Reshaping a Helical Minibinder for a Rothia DUF6318 Protein

A tryptophan on one strand of the target offers a binder a broad aromatic surface, with a neighbouring stretch of backbone open to hydrogen bonding. The target is a DUF6318 family protein from Rothia, and the binder is a 64-residue minibinder that meets it with two helices. All structures and effects on binding described here come from a predictive model, not from experiments.

Target sequence: PEEGYREKSIEGIRKTMDAWVKWTNYGIQVGDFTESRKYISSNFESELKGYKSFEDLYKRGGWIIDGIDNYVADGNPWSEDGETYFWKAYREWNYITLVEPTGEWHRDVNIQKDNDTWKFEFKYSDSSWKIVGCEQVDD

Starting binder: MSYEERFRRAAQRRLDMVEAQFAAKAGEADPERAEEIRELKEIFSREITEIAERFGERLERELA

Predicted structure:
Amino acid sequence: PEEGYREKSIEGIRKTMDAWVKWTNYGIQVGDFTESRKYISSNFESELKGYKSFEDLYKRGGWIIDGIDNYVADGNPWSEDGETYFWKAYREWNYITLVEPTGEWHRDVNIQKDNDTWKFEFKYSDSSWKIVGCEQVDD
Amino acid sequence: MSYEERFRRAAQRRLDMVEAQFAAKAGEADPERAEEIRELKEIFSREITEIAERFGERLERELA
Repeated sequence: PEEGYREKSIEGIRKTMDAWVKWTNYGIQVGDFTESRKYISSNFESELKGYKSFEDLYKRGGWIIDGIDNYVADGNPWSEDGETYFWKAYREWNYITLVEPTGEWHRDVNIQKDNDTWKFEFKYSDSSWKIVGCEQVDD
Repeated sequence: MSYEERFRRAAQRRLDMVEAQFAAKAGEADPERAEEIRELKEIFSREITEIAERFGERLERELA
């Protein structure tokens, strides 16, 4: 991650998000989400389930084609209580193909980009930012 | 080992898996289906290669 990512500041949030995106894209390509887990809260159950699902696919001999995400910020992070921060970003992706060891496959293609806006929730604890959840929102 | 090298090795592993798994399925199929399977193999191989190149360039930019 970029130096300063542990600072309790808006820049720390941005650096943390950038690192999480990079490591998650790496994990999707190799089936190892050890680093991604460092940037998320243990309470972010949907994300952890996703990591396990992908890891399990790779362990049984499957693989993933593309699945690379990019997030483009919609403004700056904000907070109303100084503890929980929110950040809107829209998700840019092309497609994801999941291939089973049998060669059977499934592909999702991003046909419509404008309904893939996400609001991320960040909290600071133990001298670092953690992503604690996200939800799809209207833009 | 750098992230770029780890990523390249993962991509090569997937190319090897595509070749082996699809070759086996093509060998088990009648000629018309075998040709369809080989065409799909070429498509996936090309896509994996393109992603490896694209993602490798992104990592290089971001780590430099």

That tryptophan is the target's Trp63, and the binder's first helix surrounds it with Arg14, Met17, Val18, Gln21 and Phe22. The second helix sets Phe44, Ile48 and Ile51 against the target's Ile65. Each variant is made from, and compared with, the working design, meaning the best design so far.

The first variant, p.Phe55Leu/p.Glu62Lys, alters the second helix and is expected to hurt binding. In the working design, Phe55 rests on the target's Asn25 and Ile68, while Glu62 grazes the target's Lys22. The variant cannot be placed reliably on the target. A smaller hydrophobic side chain and a new positive charge near a lysine are both plausible causes, but their effects cannot be separated.

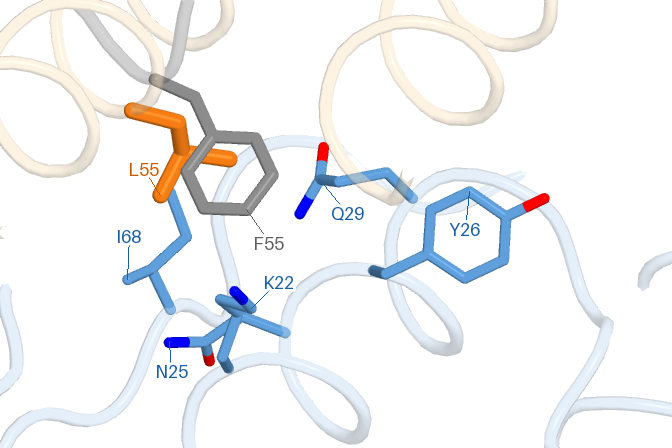
The p.Phe55Leu replacement, with the old side chain in gray, the new one in orange, and target residues including Asn25, Tyr26 and Ile68 in blue. Dashes in these pictures mark polar contacts in a single prediction; the discussion ignores those that don't recur across predictions.

In the first helix, p.Phe7Ala is also expected to hurt. The phenylalanine lies against the target's Gln29, and without it the model finds no dependable arrangement. Alanine keeps only a methyl group, which probably leaves that surface uncovered.

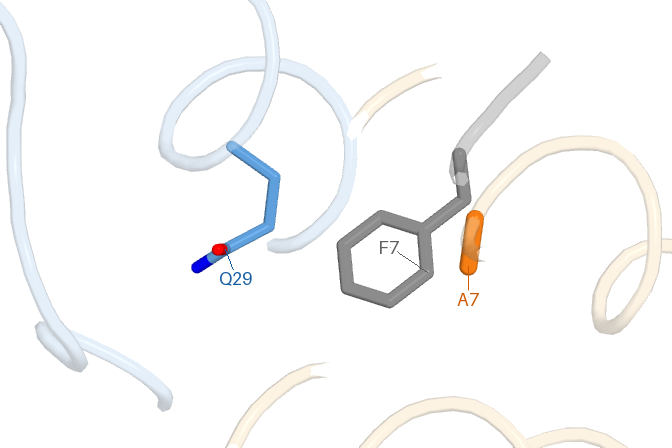
The p.Phe7Ala replacement beside the target's Gln29.

Reversing a charge in the second helix with p.Glu47Arg is expected to hurt. Glu47 forms a salt bridge with the target's Arg107. The variant's placement is uncertain, but exchanging an attractive pair for two positive charges is a likely reason for the loss.

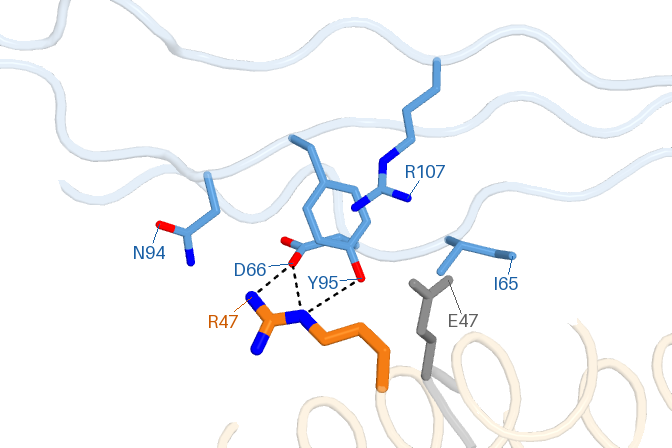
The p.Glu47Arg replacement near the target's Asp66, Tyr95 and Arg107.

The variant p.Glu62Asp is expected to help greatly, and it becomes the working design. Aspartate keeps the negative charge on a side chain one carbon shorter, and it settles against the target's Lys22, which glutamate only brushed. Contacts also shift along the first helix. The binder's Tyr3 gains a hydrogen bond to the target's Glu35, and its Arg6 leaves the target's Tyr26 and forms a salt bridge with Asp32. Meanwhile, binder Phe22 loses contact with target Trp63, and binder Lys25 loses a hydrogen bond to the backbone of target Thr102. The benefit may therefore come from a reseating of the whole binder.

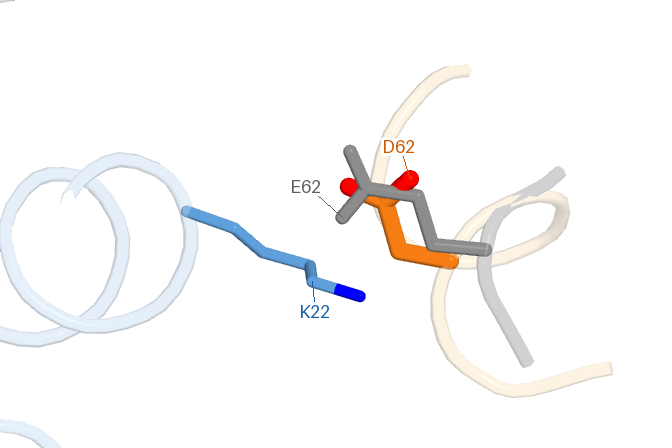
The p.Glu62Asp replacement beside the target's Lys22, with the old binder superimposed on the new pose.

With p.Met17Arg, in the first helix, the change is expected to hurt badly. Arginine touches the target's Gly61 and Trp63 just as methionine does, so the contacts do not explain the result.

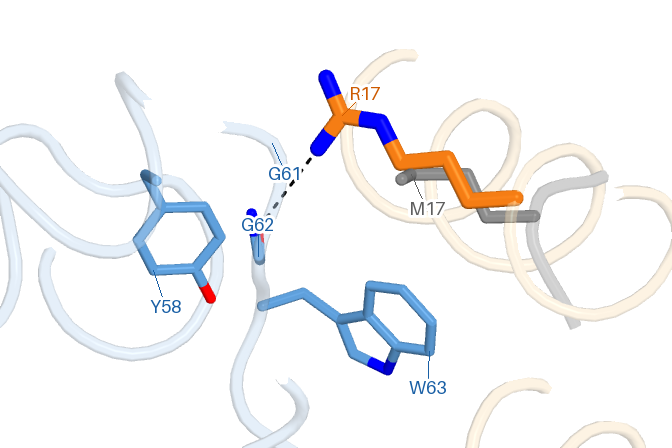
The p.Met17Arg replacement near the target's Gly61 and Trp63.

The pair p.Gln21Glu/p.Glu47Lys is expected to hurt severely. Gln21 normally rests on the target's Pro101 and hydrogen bonds to its backbone, while Glu47 pairs with the target's Arg107. No trustworthy complex emerges. Glutamate lacks glutamine's hydrogen-donating amide, and lysine would bring a positive charge toward Arg107, so either replacement could contribute.

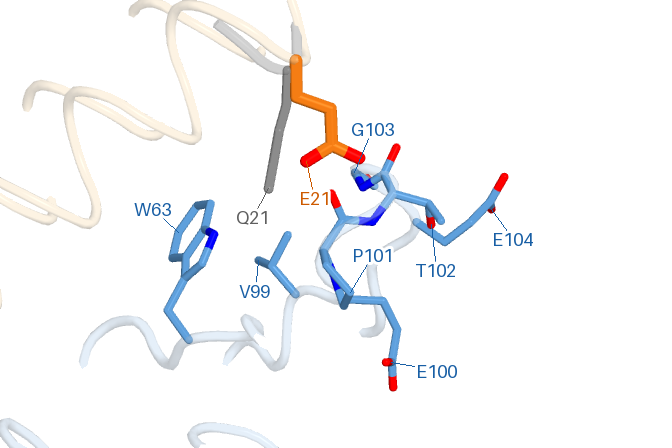
The p.Gln21Glu replacement near the target's Trp63 and Pro101, with the variant superimposed on the earlier design's pose.

An aromatic replacement, p.Glu47Tyr, is likewise expected to hurt a great deal. Tyrosine cannot form the salt bridge to the target's Arg107, and the binder's position becomes uncertain. Since tyrosine is neutral, losing the attraction appears to be costly even without added repulsion.

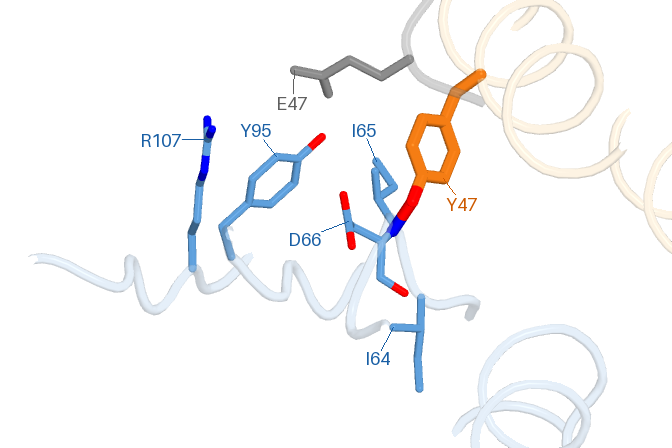
The p.Glu47Tyr replacement among the target's Ile65, Tyr95 and Arg107.

One position along, p.Ile48Ser is expected to hurt sharply. Ile48 contacts both Trp63 and Ile65 of the target, and the serine variant has no reliable placement. A small polar side chain is probably a poor substitute against two hydrophobic neighbours.

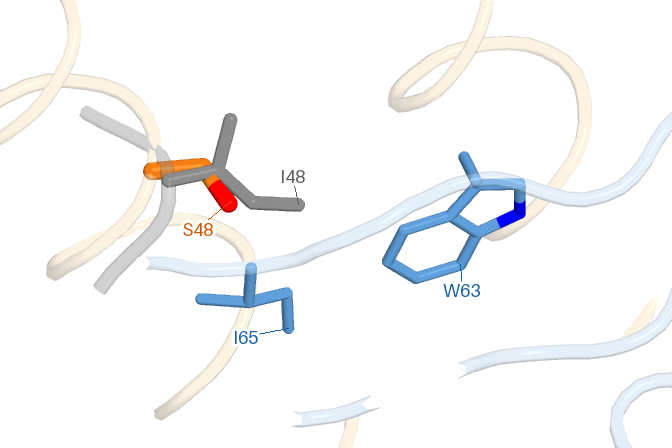
The p.Ile48Ser replacement beside the target's Trp63 and Ile65, with the variant superimposed on the earlier design's pose.

Two first-helix replacements, p.Tyr3Pro/p.Arg14Lys, are together expected to help, and both enter the working design. Pro3 retains contact with the target's Trp23 and Tyr26 but gives up Glu35. Proline is often tolerated in a helix's first turn, where its missing backbone hydrogen matters little. Lys14 preserves arginine's hydrogen bonds to the target's Gln29 side chain and to the backbone of Gln29 and Ile64, and it stays against Trp63. It also trades packing against Gln29 for packing and a hydrogen bond with the target's Tyr58. That added partner could explain the gain, although this variant alone cannot divide the credit.

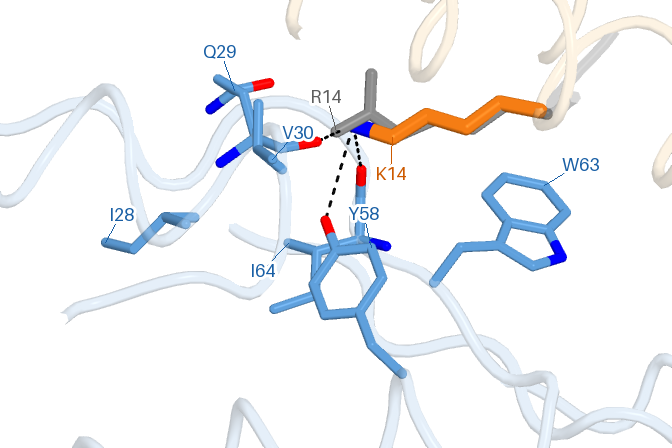
The p.Arg14Lys replacement among the target's Gln29, Tyr58, Trp63 and Ile64.

Predicted binding is essentially unchanged by p.Ile51Thr, which is not kept. Threonine lies against the target's Asp66 and Ile68 as isoleucine does, perhaps because both branch close to the backbone. Elsewhere, binder Glu47 picks up contact with target Tyr95, and binder Gln21 loses a hydrogen bond that it makes to target Trp63 in the working design.

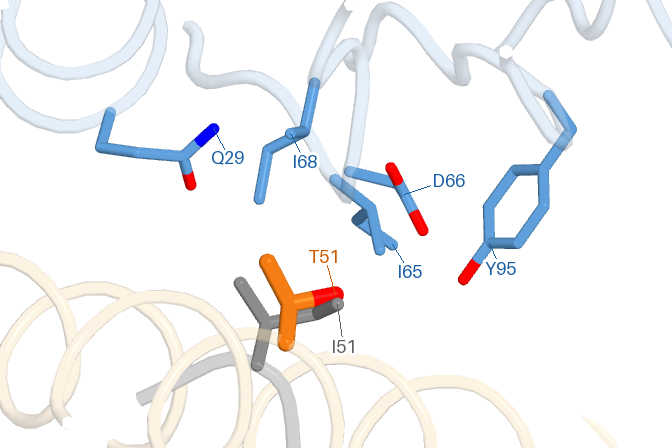
The p.Ile51Thr replacement beside the target's Asp66 and Ile68.

Tried on the present working design, p.Met17Arg is expected to make little difference, so methionine stays. Arginine keeps contact with the target's Trp63 and adds Gly61, while the binder loses Gln21's hydrogen bond to Trp63 and a salt bridge from Lys25 to the target's Glu104. The contrast with the earlier large penalty shows that a replacement's predicted effect can depend on the surrounding sequence.

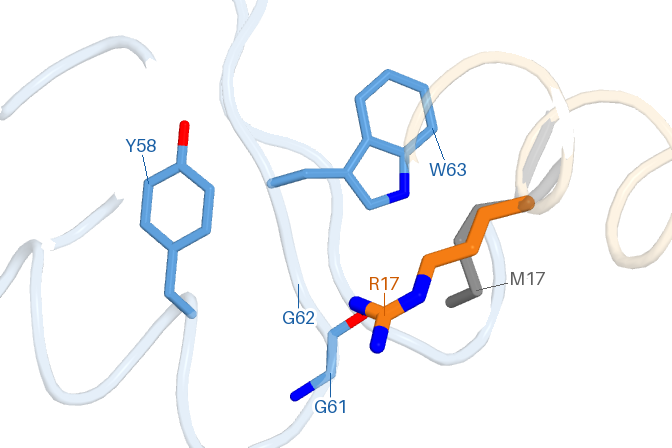
The p.Met17Arg replacement with the target's Tyr58, Gly61 and Trp63.

The first-helix variant p.Lys25Leu is expected to be about neutral and is set aside. Leucine gives up the salt bridge to the target's Glu104 and only skims Thr102 and Gly103 in the same loop. Binder Gln21 again loses its bond to target Trp63, suggesting that neither polar interaction contributes much.

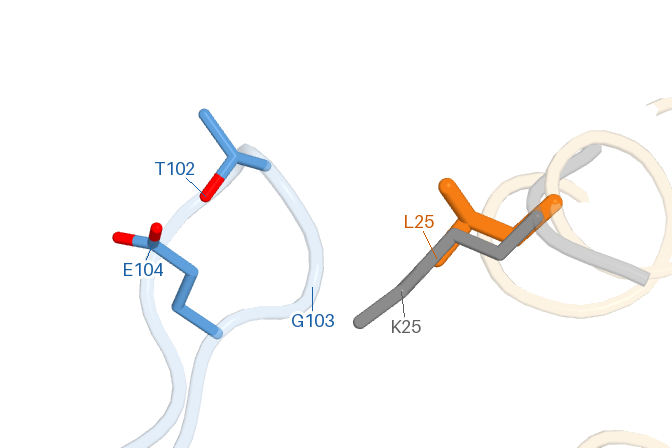
The p.Lys25Leu replacement near the target's Thr102, Gly103 and Glu104.

Enlarging a side chain with p.Gln21Trp is expected to hurt. Glutamine's hydrogen bonds to the target's Trp63 and Pro101 backbone give way to a contact with Gly103. Binder Lys14 also loses its bond to the side chain of target Gln29, and binder Lys25 its salt bridge. The bulky ring may disturb how the first helix sits.

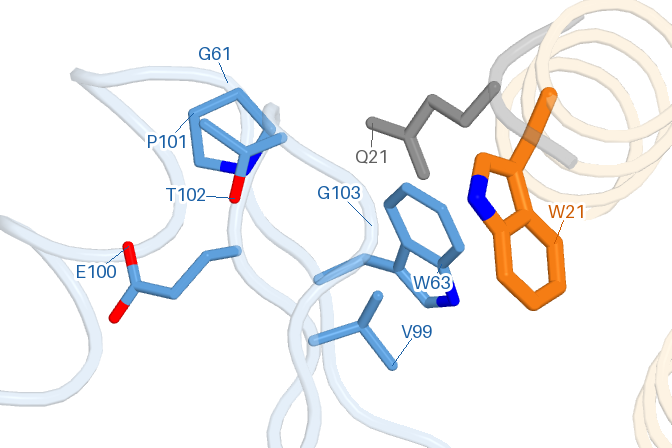
The p.Gln21Trp replacement near the target's Trp63, Pro101 and Gly103.

The replacement p.Lys14Phe is expected to hurt greatly. A phenyl ring cannot supply lysine's hydrogen bonds to the target's Gln29, Tyr58 and Ile64, which probably explains why the model cannot settle on a complex.

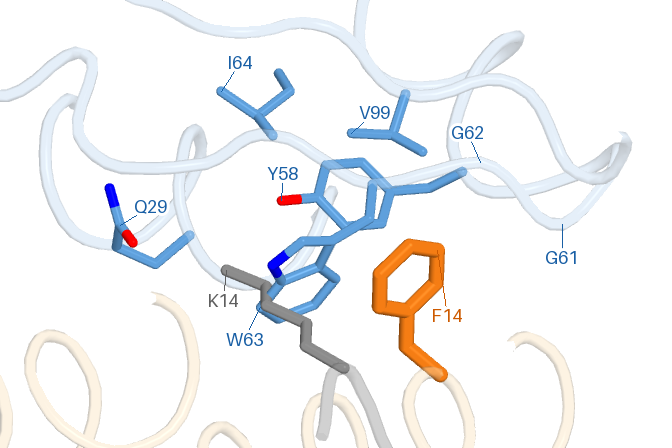
The p.Lys14Phe replacement among the target's Gln29, Tyr58, Trp63 and Ile64.

Restoring the original residue through p.Lys14Arg is expected to hurt badly too. Arginine still hydrogen bonds to the target's Tyr58 and to the backbone of Gln29 and Ile64, but it lacks lysine's bond to the Gln29 side chain and leans on Gln29 instead of Tyr58. This variant isolates position 14: with Pro3 present, the model strongly prefers lysine. Its compact amino group may fit this cluster better than arginine's broad, flat tip.

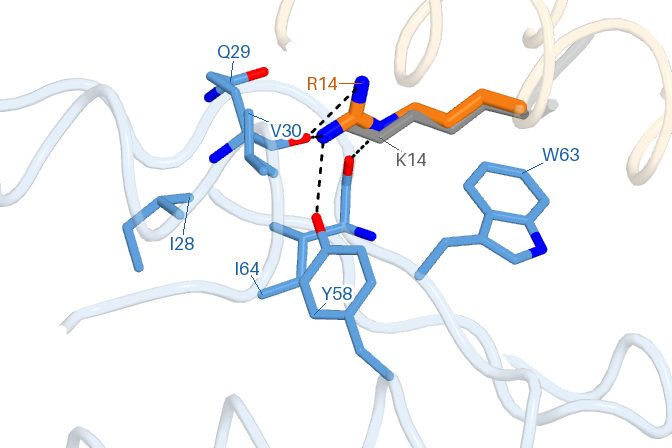
The p.Lys14Arg replacement among the target's Gln29, Tyr58, Trp63 and Ile64.

A hydrophobic replacement, p.Glu47Ile, is expected to hurt severely. Isoleucine reaches the target's Ile65, but the salt bridge to Arg107 disappears, as do the first helix's polar links to the target's Tyr58, Trp63 and Glu104. The new packing apparently cannot make up for the missing charge.

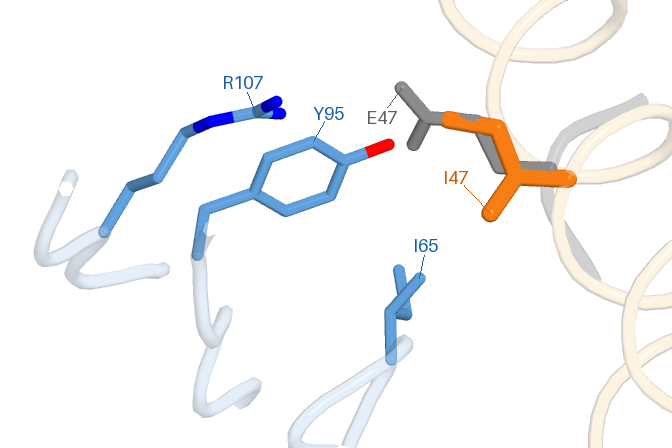
The p.Glu47Ile replacement beside the target's Ile65, Tyr95 and Arg107.

Combined, p.Lys14Arg/p.Gln21Tyr are expected to hurt a great deal. The replaced residues hydrogen bond at and around the target's Trp63, and the new complex is too uncertain to interpret. Arginine alone already carries a large penalty, so tyrosine's share is unknown.

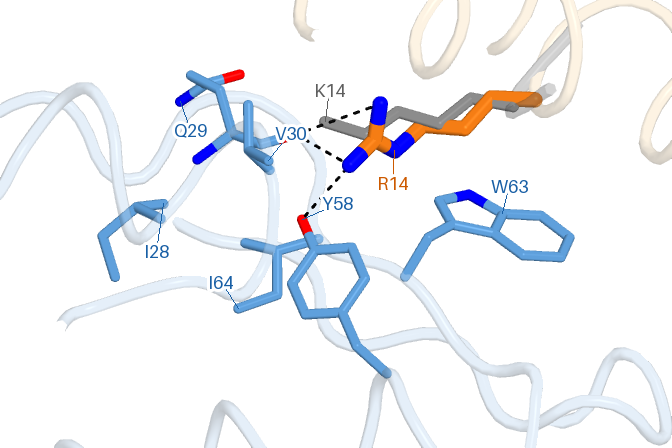
The p.Lys14Arg replacement of the paired variant, with the target's Gln29, Tyr58 and Trp63.

The variant p.Val18Trp/p.Lys25Ile is expected to hurt sharply. Val18 sits on the target's Trp63 and Lys25 pairs with the target's Glu104, but the variant cannot be docked with confidence. Because leucine is tolerated at position 25, crowding by the new tryptophan is the likelier cause, though it is not tested alone.

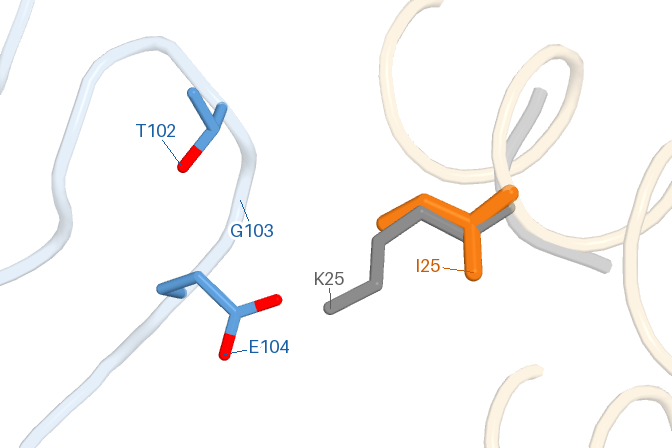
The p.Lys25Ile replacement near the target's Thr102, Gly103 and Glu104, with the variant superimposed on the earlier design's pose.

Shortening a side chain with p.Gln21Thr is expected to help, and this variant becomes the working design. Threonine gives up glutamine's hydrogen bonds and makes only glancing contact with the target's Trp63 and the loop from Pro101 to Gly103. Binder Phe22 now meets target Gly103 and binder Phe44 meets target Thr97, while binder Ile48 leaves Trp63. A smaller residue may allow other side chains to settle more favorably.

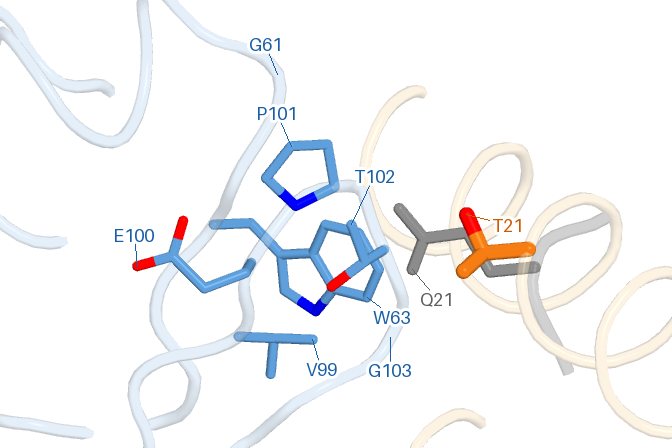
The p.Gln21Thr replacement near the target's Trp63, Pro101, Thr102 and Gly103.

The best design overall carries p.Tyr3Pro/p.Arg14Lys/p.Gln21Thr/p.Glu62Asp. Together these replacements are expected to help greatly relative to the starting binder, and the interface is predicted with confidence.

Final binder: MSPEERFRRAAQRKLDMVEATFAAKAGEADPERAEEIRELKEIFSREITEIAERFGERLERDLA

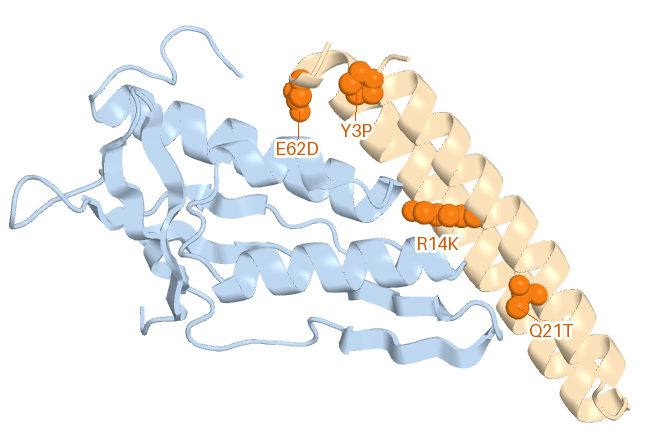
The final complex, with the target in pale blue, the binder in pale orange, and side chains that differ from the start as orange spheres.

For this target, the predictions favor three specific charged residues on the binder. Lysine at 14 lies against the target's Trp63 and hydrogen bonds to Gln29, Tyr58 and Ile64. Glutamate at 47 pairs with the target's Arg107, and aspartate at 62 sits against its Lys22. At 14 and 62, shape matters even when charge is conserved. The predictions also favor hydrophobic support from Phe7 on the target's Gln29 and Val30 and from Ile48 on its Ile65, along with a small residue such as threonine at 21. Keeping the binder's Val18 and Phe55 looks prudent, although that evidence comes from paired replacements.

Binder positions 25 and 51 appear more permissive, while arginine at 17 is neutral in one setting and damaging in another. The changes the predictions disfavor are removing the negative charge at 47, putting phenylalanine or arginine in place of Lys14, shrinking the side chains at 7 or 48, and introducing a bulky ring at 21.